# A nanobody against a UPF0033 domain protein

The target is a UPF0033 domain-containing protein from an unclassified member of the Desulfobacteraceae, and the sequence used may be a single domain of it. The binding site combines a helical surface with neighboring strands.

Target sequence: MKRLEDAEKKSDRVLDLRGWSCPWCILKAKSLLLRMSKGQILEVLSTDPEAQINFPLILKKSKDRVIKVEQHKEYFHLFLLRG

Starting nanobody (VHH): QVQLQESGGGLVQAGGSLRLSCAASGSLSDFVAVDWDRQAPGKQRELVATISIFSYTRYADSVKGRFTISRDNAKNTVYLQMNSLKPEDTAVYYCNAISSSRSSPGADYWGQGTQVTVSS

Here is the predicted structure of the unmutated complex.
Amino acid sequence: MKRLEDAEKKSDRVLDLRGWSCPWCILKAKSLLLRMSKGQILEVLSTDPEAQINFPLILKKSKDRVIKVEQHKEYFHLFLLRG
Amino acid sequence: QVQLQESGGGLVQAGGSLRLSCAASGSLSDFVAVDWDRQAPGKQRELVATISIFSYTRYADSVKGRFTISRDNAKNTVYLQMNSLKPEDTAVYYCNAISSSRSSPGADYWGQGTQVTVSS
Repeated sequence: MKRLEDAEKKSDRVLDLRGWSCPWCILKAKSLLLRMSKGQILEVLSTDPEAQINFPLILKKSKDRVIKVEQHKEYFHLFLLRG
Repeated sequence: QVQLQESGGGLVQAGGSLRLSCAASGSLSDFVAVDWDRQAPGKQRELVATISIFSYTRYADSVKGRFTISRDNAKNTVYLQMNSLKPEDTAVYYCNAISSSRSSPGADYWGQGTQVTVSS
């Protein structure tokens, strides 16, 4: 049985937004994404559960995408693909 | 290619209930989020509800307290329970899945929609 993609994606940049609330978390992440090259991965660390909803919703209006979400006990990671 | 199929729409009187289903041809764990959107004639498509891969949920203000989104990973299906329906809820309802595939940038999979009509 295959899970999500077996090849682990390395992030090209890491942005620590733990403790930040949205919409500020989105503005910070989008600012950084704009400076990244197409195909690069931004890893975002967050403690705001709204980010699991807000990032997919906002980014789908653009070419950038949330391609992975990893849940940890006290925070989670979002992996954003620069489109 | 993932296919999404909505079902459960129909005609219902105001105050009634319907449950919509969005069946995916693949595993729900391949999506970071699944949404229900709706579009009434002459209006823009609007978000109704969303559920993340870890079951965190969010609702449009217009449906909060009346609609409940849920997921059943064993059946690869996302549901929208719609209670206390109003004529303003009349629309075509679409499910939308946001892929976690790295080779398909932001692949948005859409169903063909299911009509919900609420008579006054």

Residues are numbered sequentially along each chain, without an antibody numbering scheme. The structures are models, so every effect on binding is a prediction and not a measurement.

The target's helical surface presents Pro49, Glu50, Gln52, Ile53, Pro56, Leu57 and Lys60, while its strands supply Arg65, Val66, Ile67, Val69 and Gln71, among others. Each design is made from, and compared with, the parent sequence, meaning the best one so far. Mutations always refer to the binder.

## The loops across the site

Our model suggests that V32Y, I51L and S52A together hinder recognition of the target. In the parent, Val32 of CDR1 rests against target Val66, Lys68 and Val69. In CDR2, Ser52 hydrogen-bonds to target Gln52, and Ile51 only grazes target Ile53. The variant has no reliable pose. Tyrosine may be too bulky, and alanine cannot form a side-chain hydrogen bond, but the effects cannot be separated.

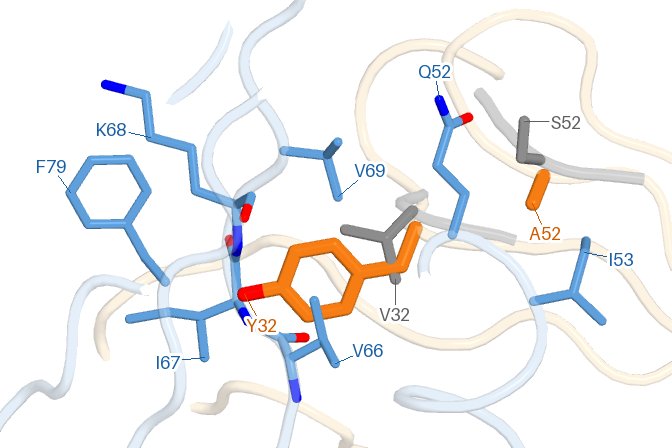
V32Y and S52A overlaid on the parent's pose near target Gln52, Val66, Lys68 and Val69, with old side chains gray, new ones orange and target residues blue. Throughout, dashed lines are the polar contacts of just the one model drawn; the text goes by what most predictions agree on, which may be fewer bonds.

As a result of R102L in CDR3, predicted affinity is lost. Binder Arg102 lies against target Glu5 and forms a salt bridge with it. Leucine has no charge to offer, which may be why the model no longer places the binder with confidence.

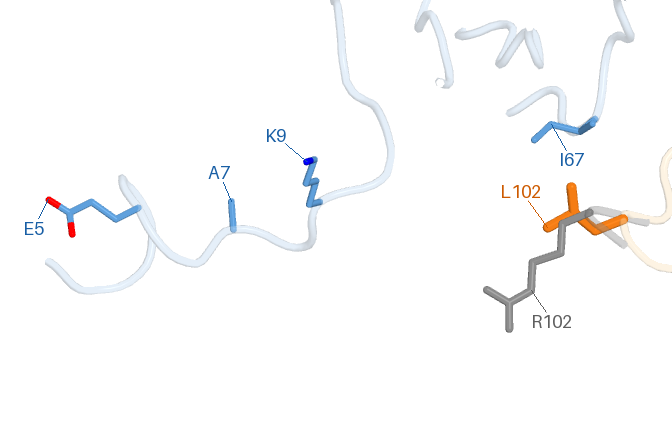
R102L with target Glu5, Ala7, Lys9 and Ile67.

If the binder carries V32I and I98E, it is expected to bind less strongly. Isoleucine enlarges the side chain facing target Val66, Lys68 and Val69. In CDR3, glutamate replaces an isoleucine that covers target Pro56 and Lys60. No dependable pose emerges. Although glutamate could pair with lysine, burying a charge beside proline may be costly; the change at position 32 could also be responsible.

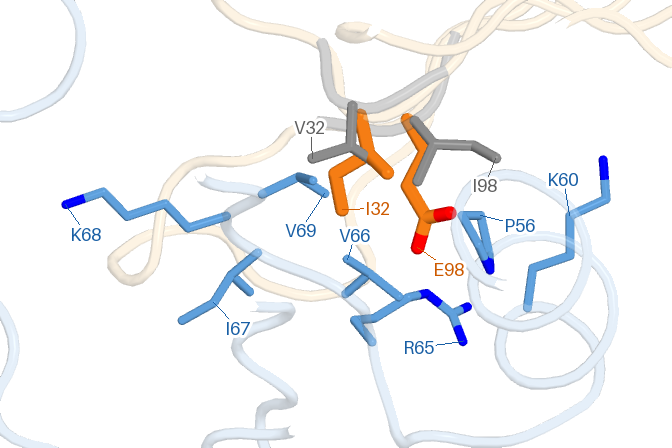
V32I and I98E overlaid on the parent's pose near target Pro56, Lys60, Val66 and Val69.

Our model suggests that N96S in CDR3 hinders recognition. Binder Asn96 hydrogen-bonds to target Lys60, and with serine the pose becomes uncertain. Serine is also polar, but may be too short to reach the lysine. The starting sequence remains the parent.

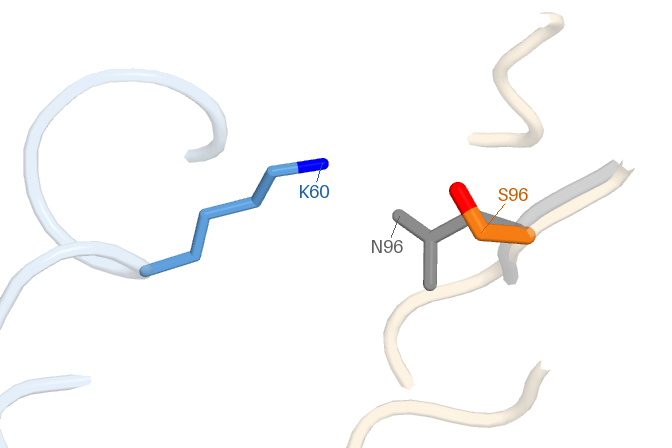
N96S overlaid on the parent's pose beside target Lys60.

## CDR2, CDR1 and the helical surface

As a result of F54L in CDR2, predicted affinity is gained. The phenylalanine lies on target Val69, Glu70 and Gln71, whereas leucine gives up Glu70 and reaches Gln52. Binder Ile53 takes over from binder Val32 against target Val69, and binder Ser100 meets target Ile67. A smaller, branched side chain plausibly fits better between helix and strand. F54L joins the parent sequence.

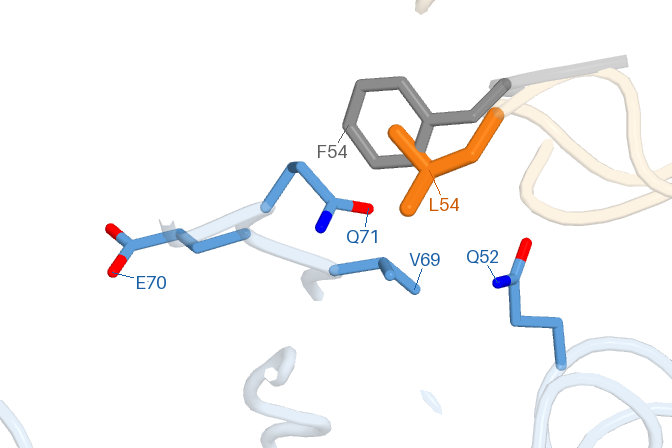
F54L with target Gln52, Val69, Glu70 and Gln71.

If the binder is given Y56F in CDR2, it is expected to bind about as strongly. Both rings sit against target Pro49, Glu50 and Ile53, and only the tyrosine's hydrogen bond to Glu50 disappears. The ring therefore seems to matter more than its hydroxyl. The parent keeps Tyr56.

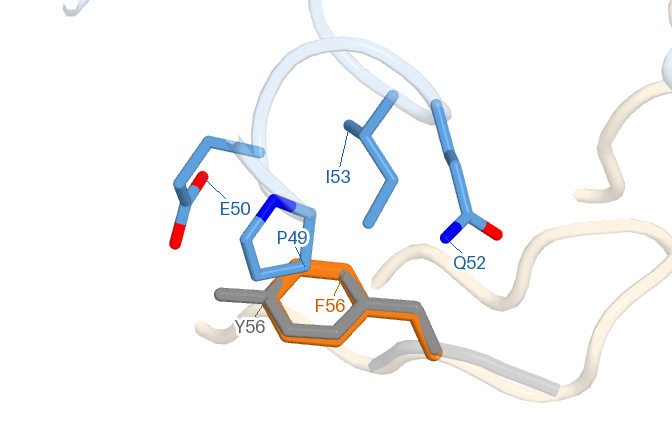
Y56F with target Pro49, Glu50, Gln52 and Ile53.

Our model suggests that R58A in CDR2 severely hinders recognition. Binder Arg58 forms a salt bridge with target Glu50, leans on target Ile53 and hydrogen-bonds to target Asn54. Alanine has neither the reach nor the charge for this role, and the pose is no longer trustworthy.

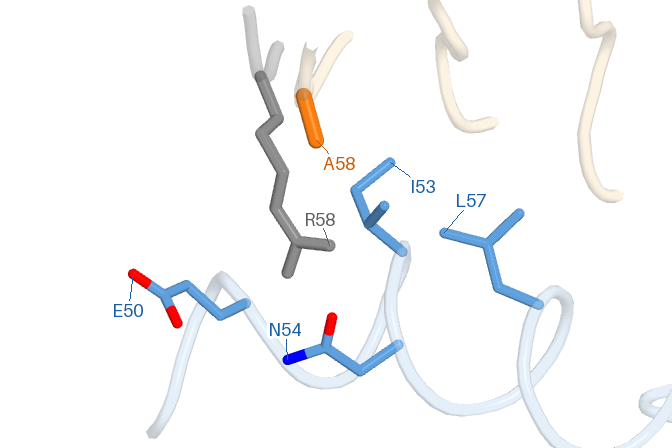
R58A with target Glu50, Ile53, Asn54 and Leu57.

As a result of A33L in CDR1 and A107L in CDR3, predicted affinity rises. Binder Ala33 reaches only target Pro56, while leucine also covers target Ile53 and Leu57, a continuous nonpolar patch. Position 107 merely brushes target Arg65 before and after. The gain comes although target Lys60 loses its salt bridge to binder Asp35 and its hydrogen bond to binder Asn96. The contacts point toward Leu33, but this design does not isolate it. Both mutations are carried forward.

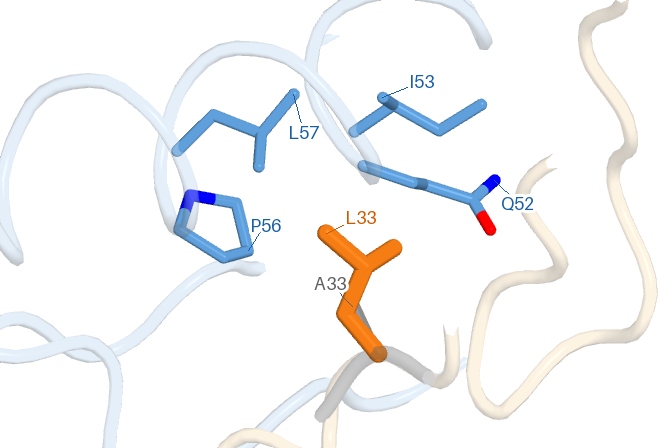
A33L with target Gln52, Ile53, Pro56 and Leu57.

If the binder carries I53S in CDR2, it is predicted to bind about as well as the parent. Binder Ile53 rests on target Val69, which serine hardly reaches. That hydrophobic contact appears dispensable, and the parent is unchanged.

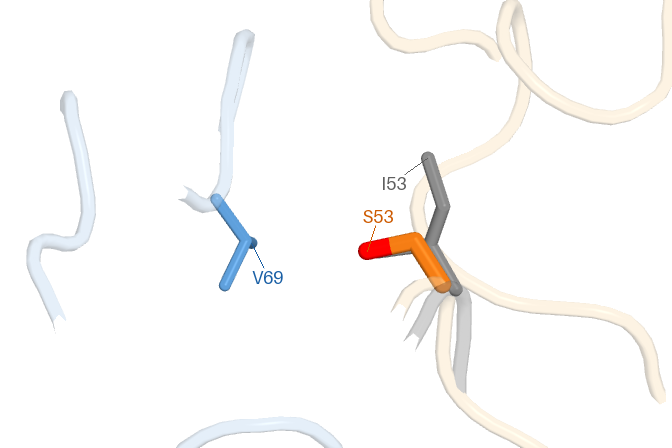
I53S beside target Val69.

Our model suggests that R58G greatly impairs recognition. Glycine removes the side chain that engages target Glu50, Ile53 and Asn54, and no convincing pose remains. The agreement with alanine suggests that the missing side chain matters more than glycine's extra flexibility.

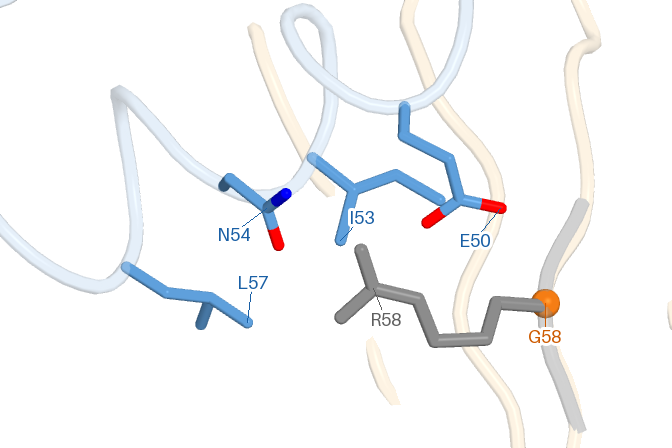
R58G overlaid on the parent's pose near target Glu50, Ile53, Asn54 and Leu57.

## CDR3 and CDR2 on either side of the site

As a result of P105Y in CDR3, predicted affinity is neither gained nor lost. Tyrosine keeps the backbone hydrogen bond to target Arg65 but loses proline's packing against it. Binder Ser99 and Ser101 gain backbone hydrogen bonds to Arg65, and binder Arg102 meets target Leu81, while the salt bridge from binder Asp108 to target Lys60 breaks. These changes may offset each other. Pro105 stays.

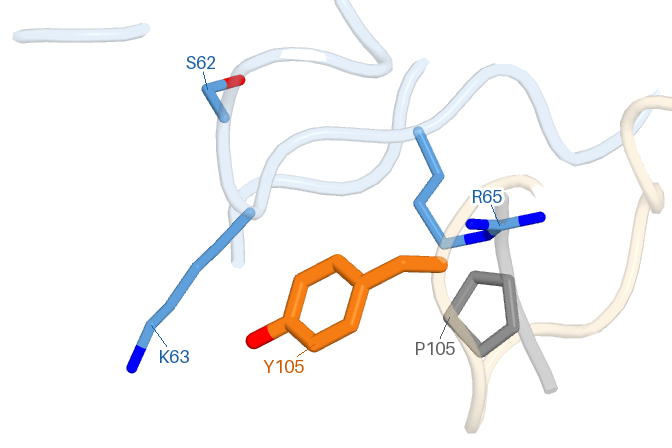
P105Y near target Ser62, Lys63 and Arg65, with the parent overlaid on the new pose.

If the binder receives I53S, R58K and L107A, it is expected to bind less strongly. Lys58 keeps the salt bridge to target Glu50 but lacks arginine's contacts with target Ile53 and Asn54. Ser53 largely withdraws from target Val69, and Ala107 gives up a faint contact with target Arg65. Small losses may add up, and the set is not kept.

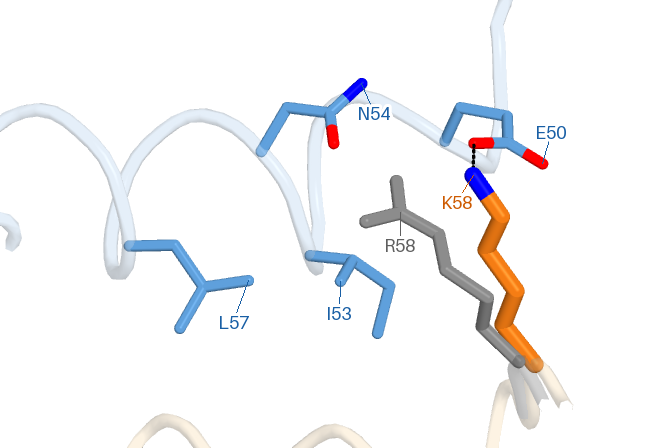
R58K with target Glu50, Ile53, Asn54 and Leu57.

Our model suggests that S55D in CDR2 has little effect on recognition. Neither serine nor aspartate makes lasting contact with the target, so the new charge has no evident partner. Binder Arg102 picks up target Leu81 without a clear benefit. Ser55 is retained.

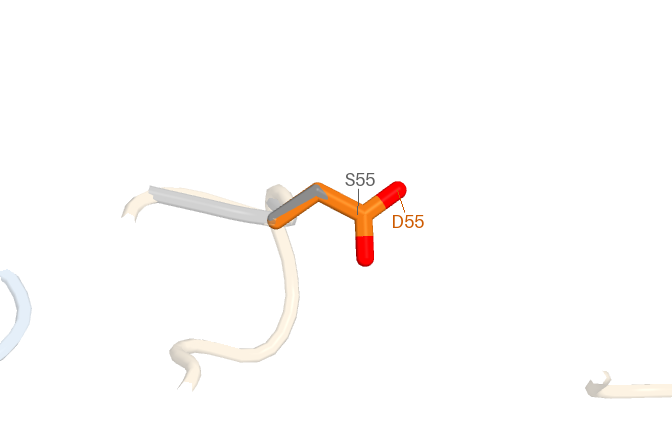
S55D, with no target residue near enough to be drawn.

As a result of G106Q in CDR3, predicted affinity is gained. Glutamine, like the glycine in this parent, only skims target Arg65. The differences lie elsewhere: binder Asn96 regains its hydrogen bond to target Lys60, Ser101 forms a backbone hydrogen bond to target Arg65, and Arg102 settles against target Leu81. Replacing a flexible glycine may favor a loop shape that suits the target. G106Q enters the parent sequence.

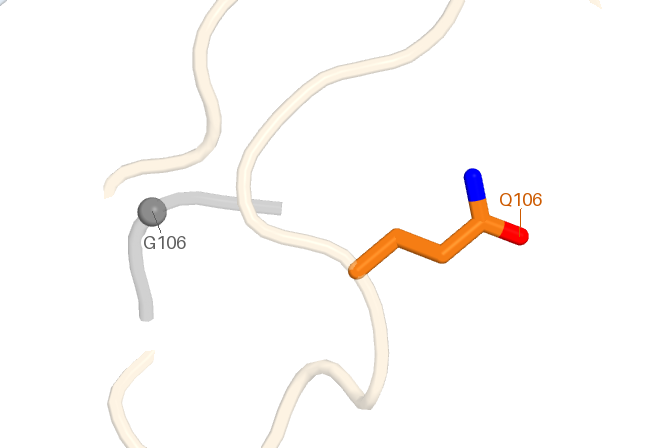
G106Q with the parent overlaid on the new pose and no target residue near enough to be drawn.

If this new parent receives I53S, R58K and L107A, it is predicted to bind more strongly. Lys58 again loses the hydrogen bond to target Asn54, but now lies against target Ile53 as well as pairing with Glu50. Ser53 still scarcely reaches target Val69. Ala107 gives up leucine's contact with target Arg65 but stays against Lys60, where binder Asp108 adds packing. The earlier design with these mutations differs only at position 106, so their value appears to depend on context. All three are carried forward.

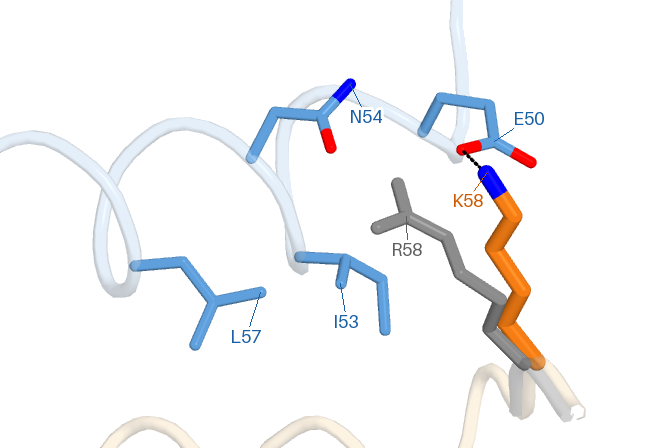
R58K in the Gln106 background, with target Glu50, Ile53, Asn54 and Leu57.

## The margins of the interface

Our model suggests that S53Y strongly hinders recognition. Tyrosine, like serine, makes only glancing contact with target Val69, so the contacts do not explain the drop. Since both isoleucine and serine are tolerated, the large ring may disturb CDR2 itself. Ser53 stays.

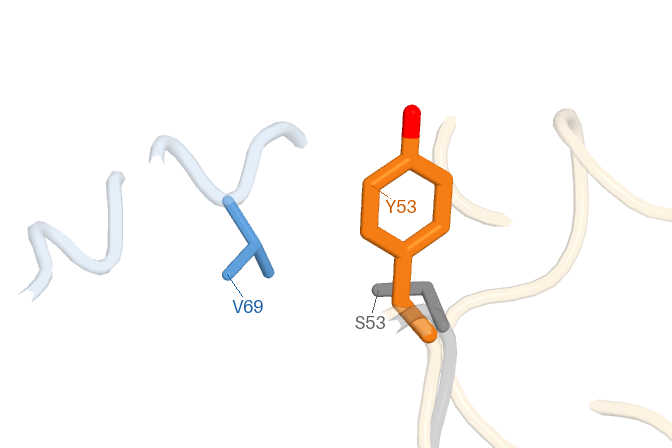
S53Y beside target Val69.

As a result of D35T in CDR1, predicted affinity increases. Binder Asp35, no longer paired with target Lys60, just brushes target Leu57, and threonine makes no persistent contact. The benefit may come from removing an unpaired charge beside a nonpolar patch. D35T joins the parent sequence.

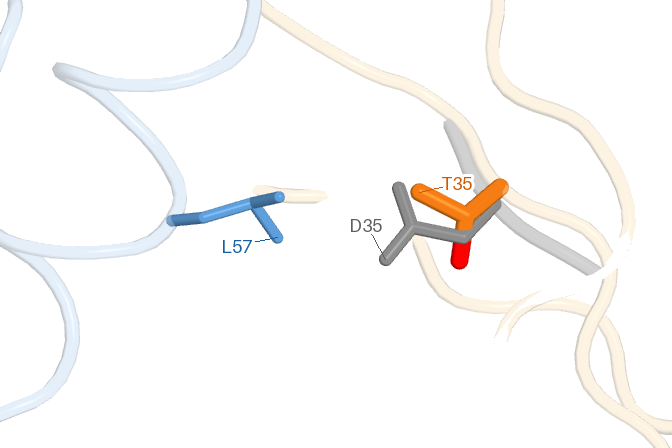
D35T near target Leu57.

If the binder carries S100P and S104D in CDR3, it is expected to bind much less strongly. Position 100 moves from target Ile67 to Arg65, while Asp104 loses serine's slight contact with Arg65 and forms no salt bridge. Binder Pro105 and Gln106 gain hydrogen bonds to Arg65, but binder Lys58, Ile98 and Arg102 lose their packing on target Ile53, Leu57 and Leu81, respectively. Either mutation may reshape the loop and shift the binder, and neither is kept.

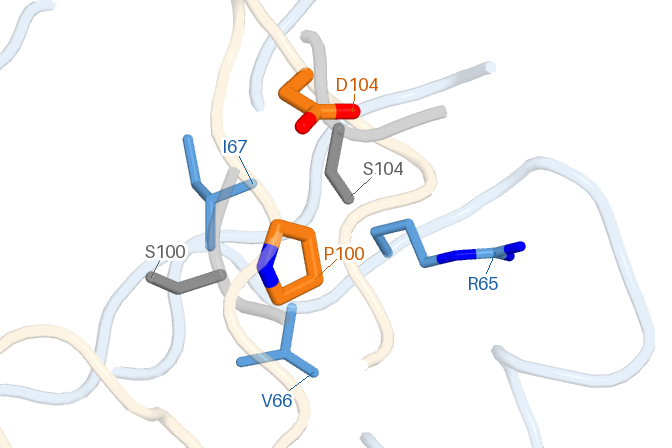
S100P and S104D with target Arg65, Val66 and Ile67.

## What the target asks of a binder

The best design overall carries A33L, D35T, I53S, F54L, R58K and G106Q, with position 107 back to alanine. It is predicted to bind far better than the starting nanobody, and its interface is modeled with confidence.

Final sequence: QVQLQESGGGLVQAGGSLRLSCAASGSLSDFVLVTWDRQAPGKQRELVATISSLSYTKYADSVKGRFTISRDNAKNTVYLQMNSLKPEDTAVYYCNAISSSRSSPQADYWGQGTQVTVSS

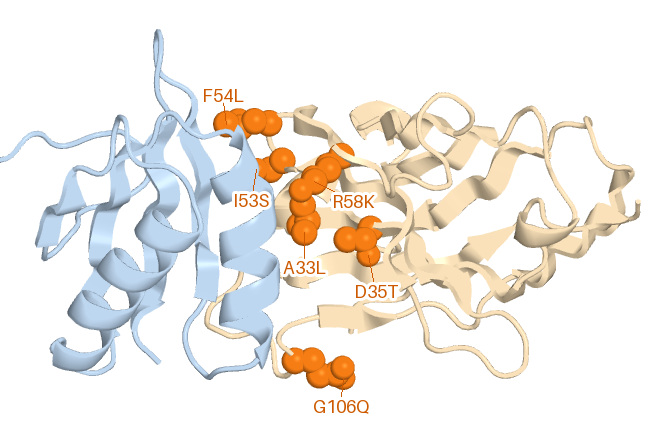
The final complex, with the target pale blue, the binder pale orange and side chains that differ from the start as orange spheres.

The predictions favor nonpolar cover for the target's Ile53, Pro56 and Leu57, supplied chiefly by binder Leu33 and Ile98, with Val32 bridging target Pro56 and Val66. At binder position 54 they prefer leucine to phenylalanine, against target Gln52, Val69, Gln71 and Phe76, with binder Ser52 hydrogen-bonding to Gln52 nearby. Position 56 takes an aromatic ring over target Pro49 and Ile53, and its hydroxyl is optional.

Around this core, the models favor a long, positive side chain at binder position 58 for target Glu50, whether arginine or, in a suitable background, lysine. Target Lys60 is met by binder Asn96 and Asp108. Binder Ser100 and Arg102 hold CDR3 against target Ile67 and Leu81, and glutamine is preferred to glycine at position 106.

The predictions argue against truncating binder position 58, shortening Asn96, placing leucine at 102 or tyrosine at 53, and keeping an unpaired aspartate at 35. They also disfavor S100P with S104D, where new hydrogen bonds to target Arg65 come at the expense of packing across the site.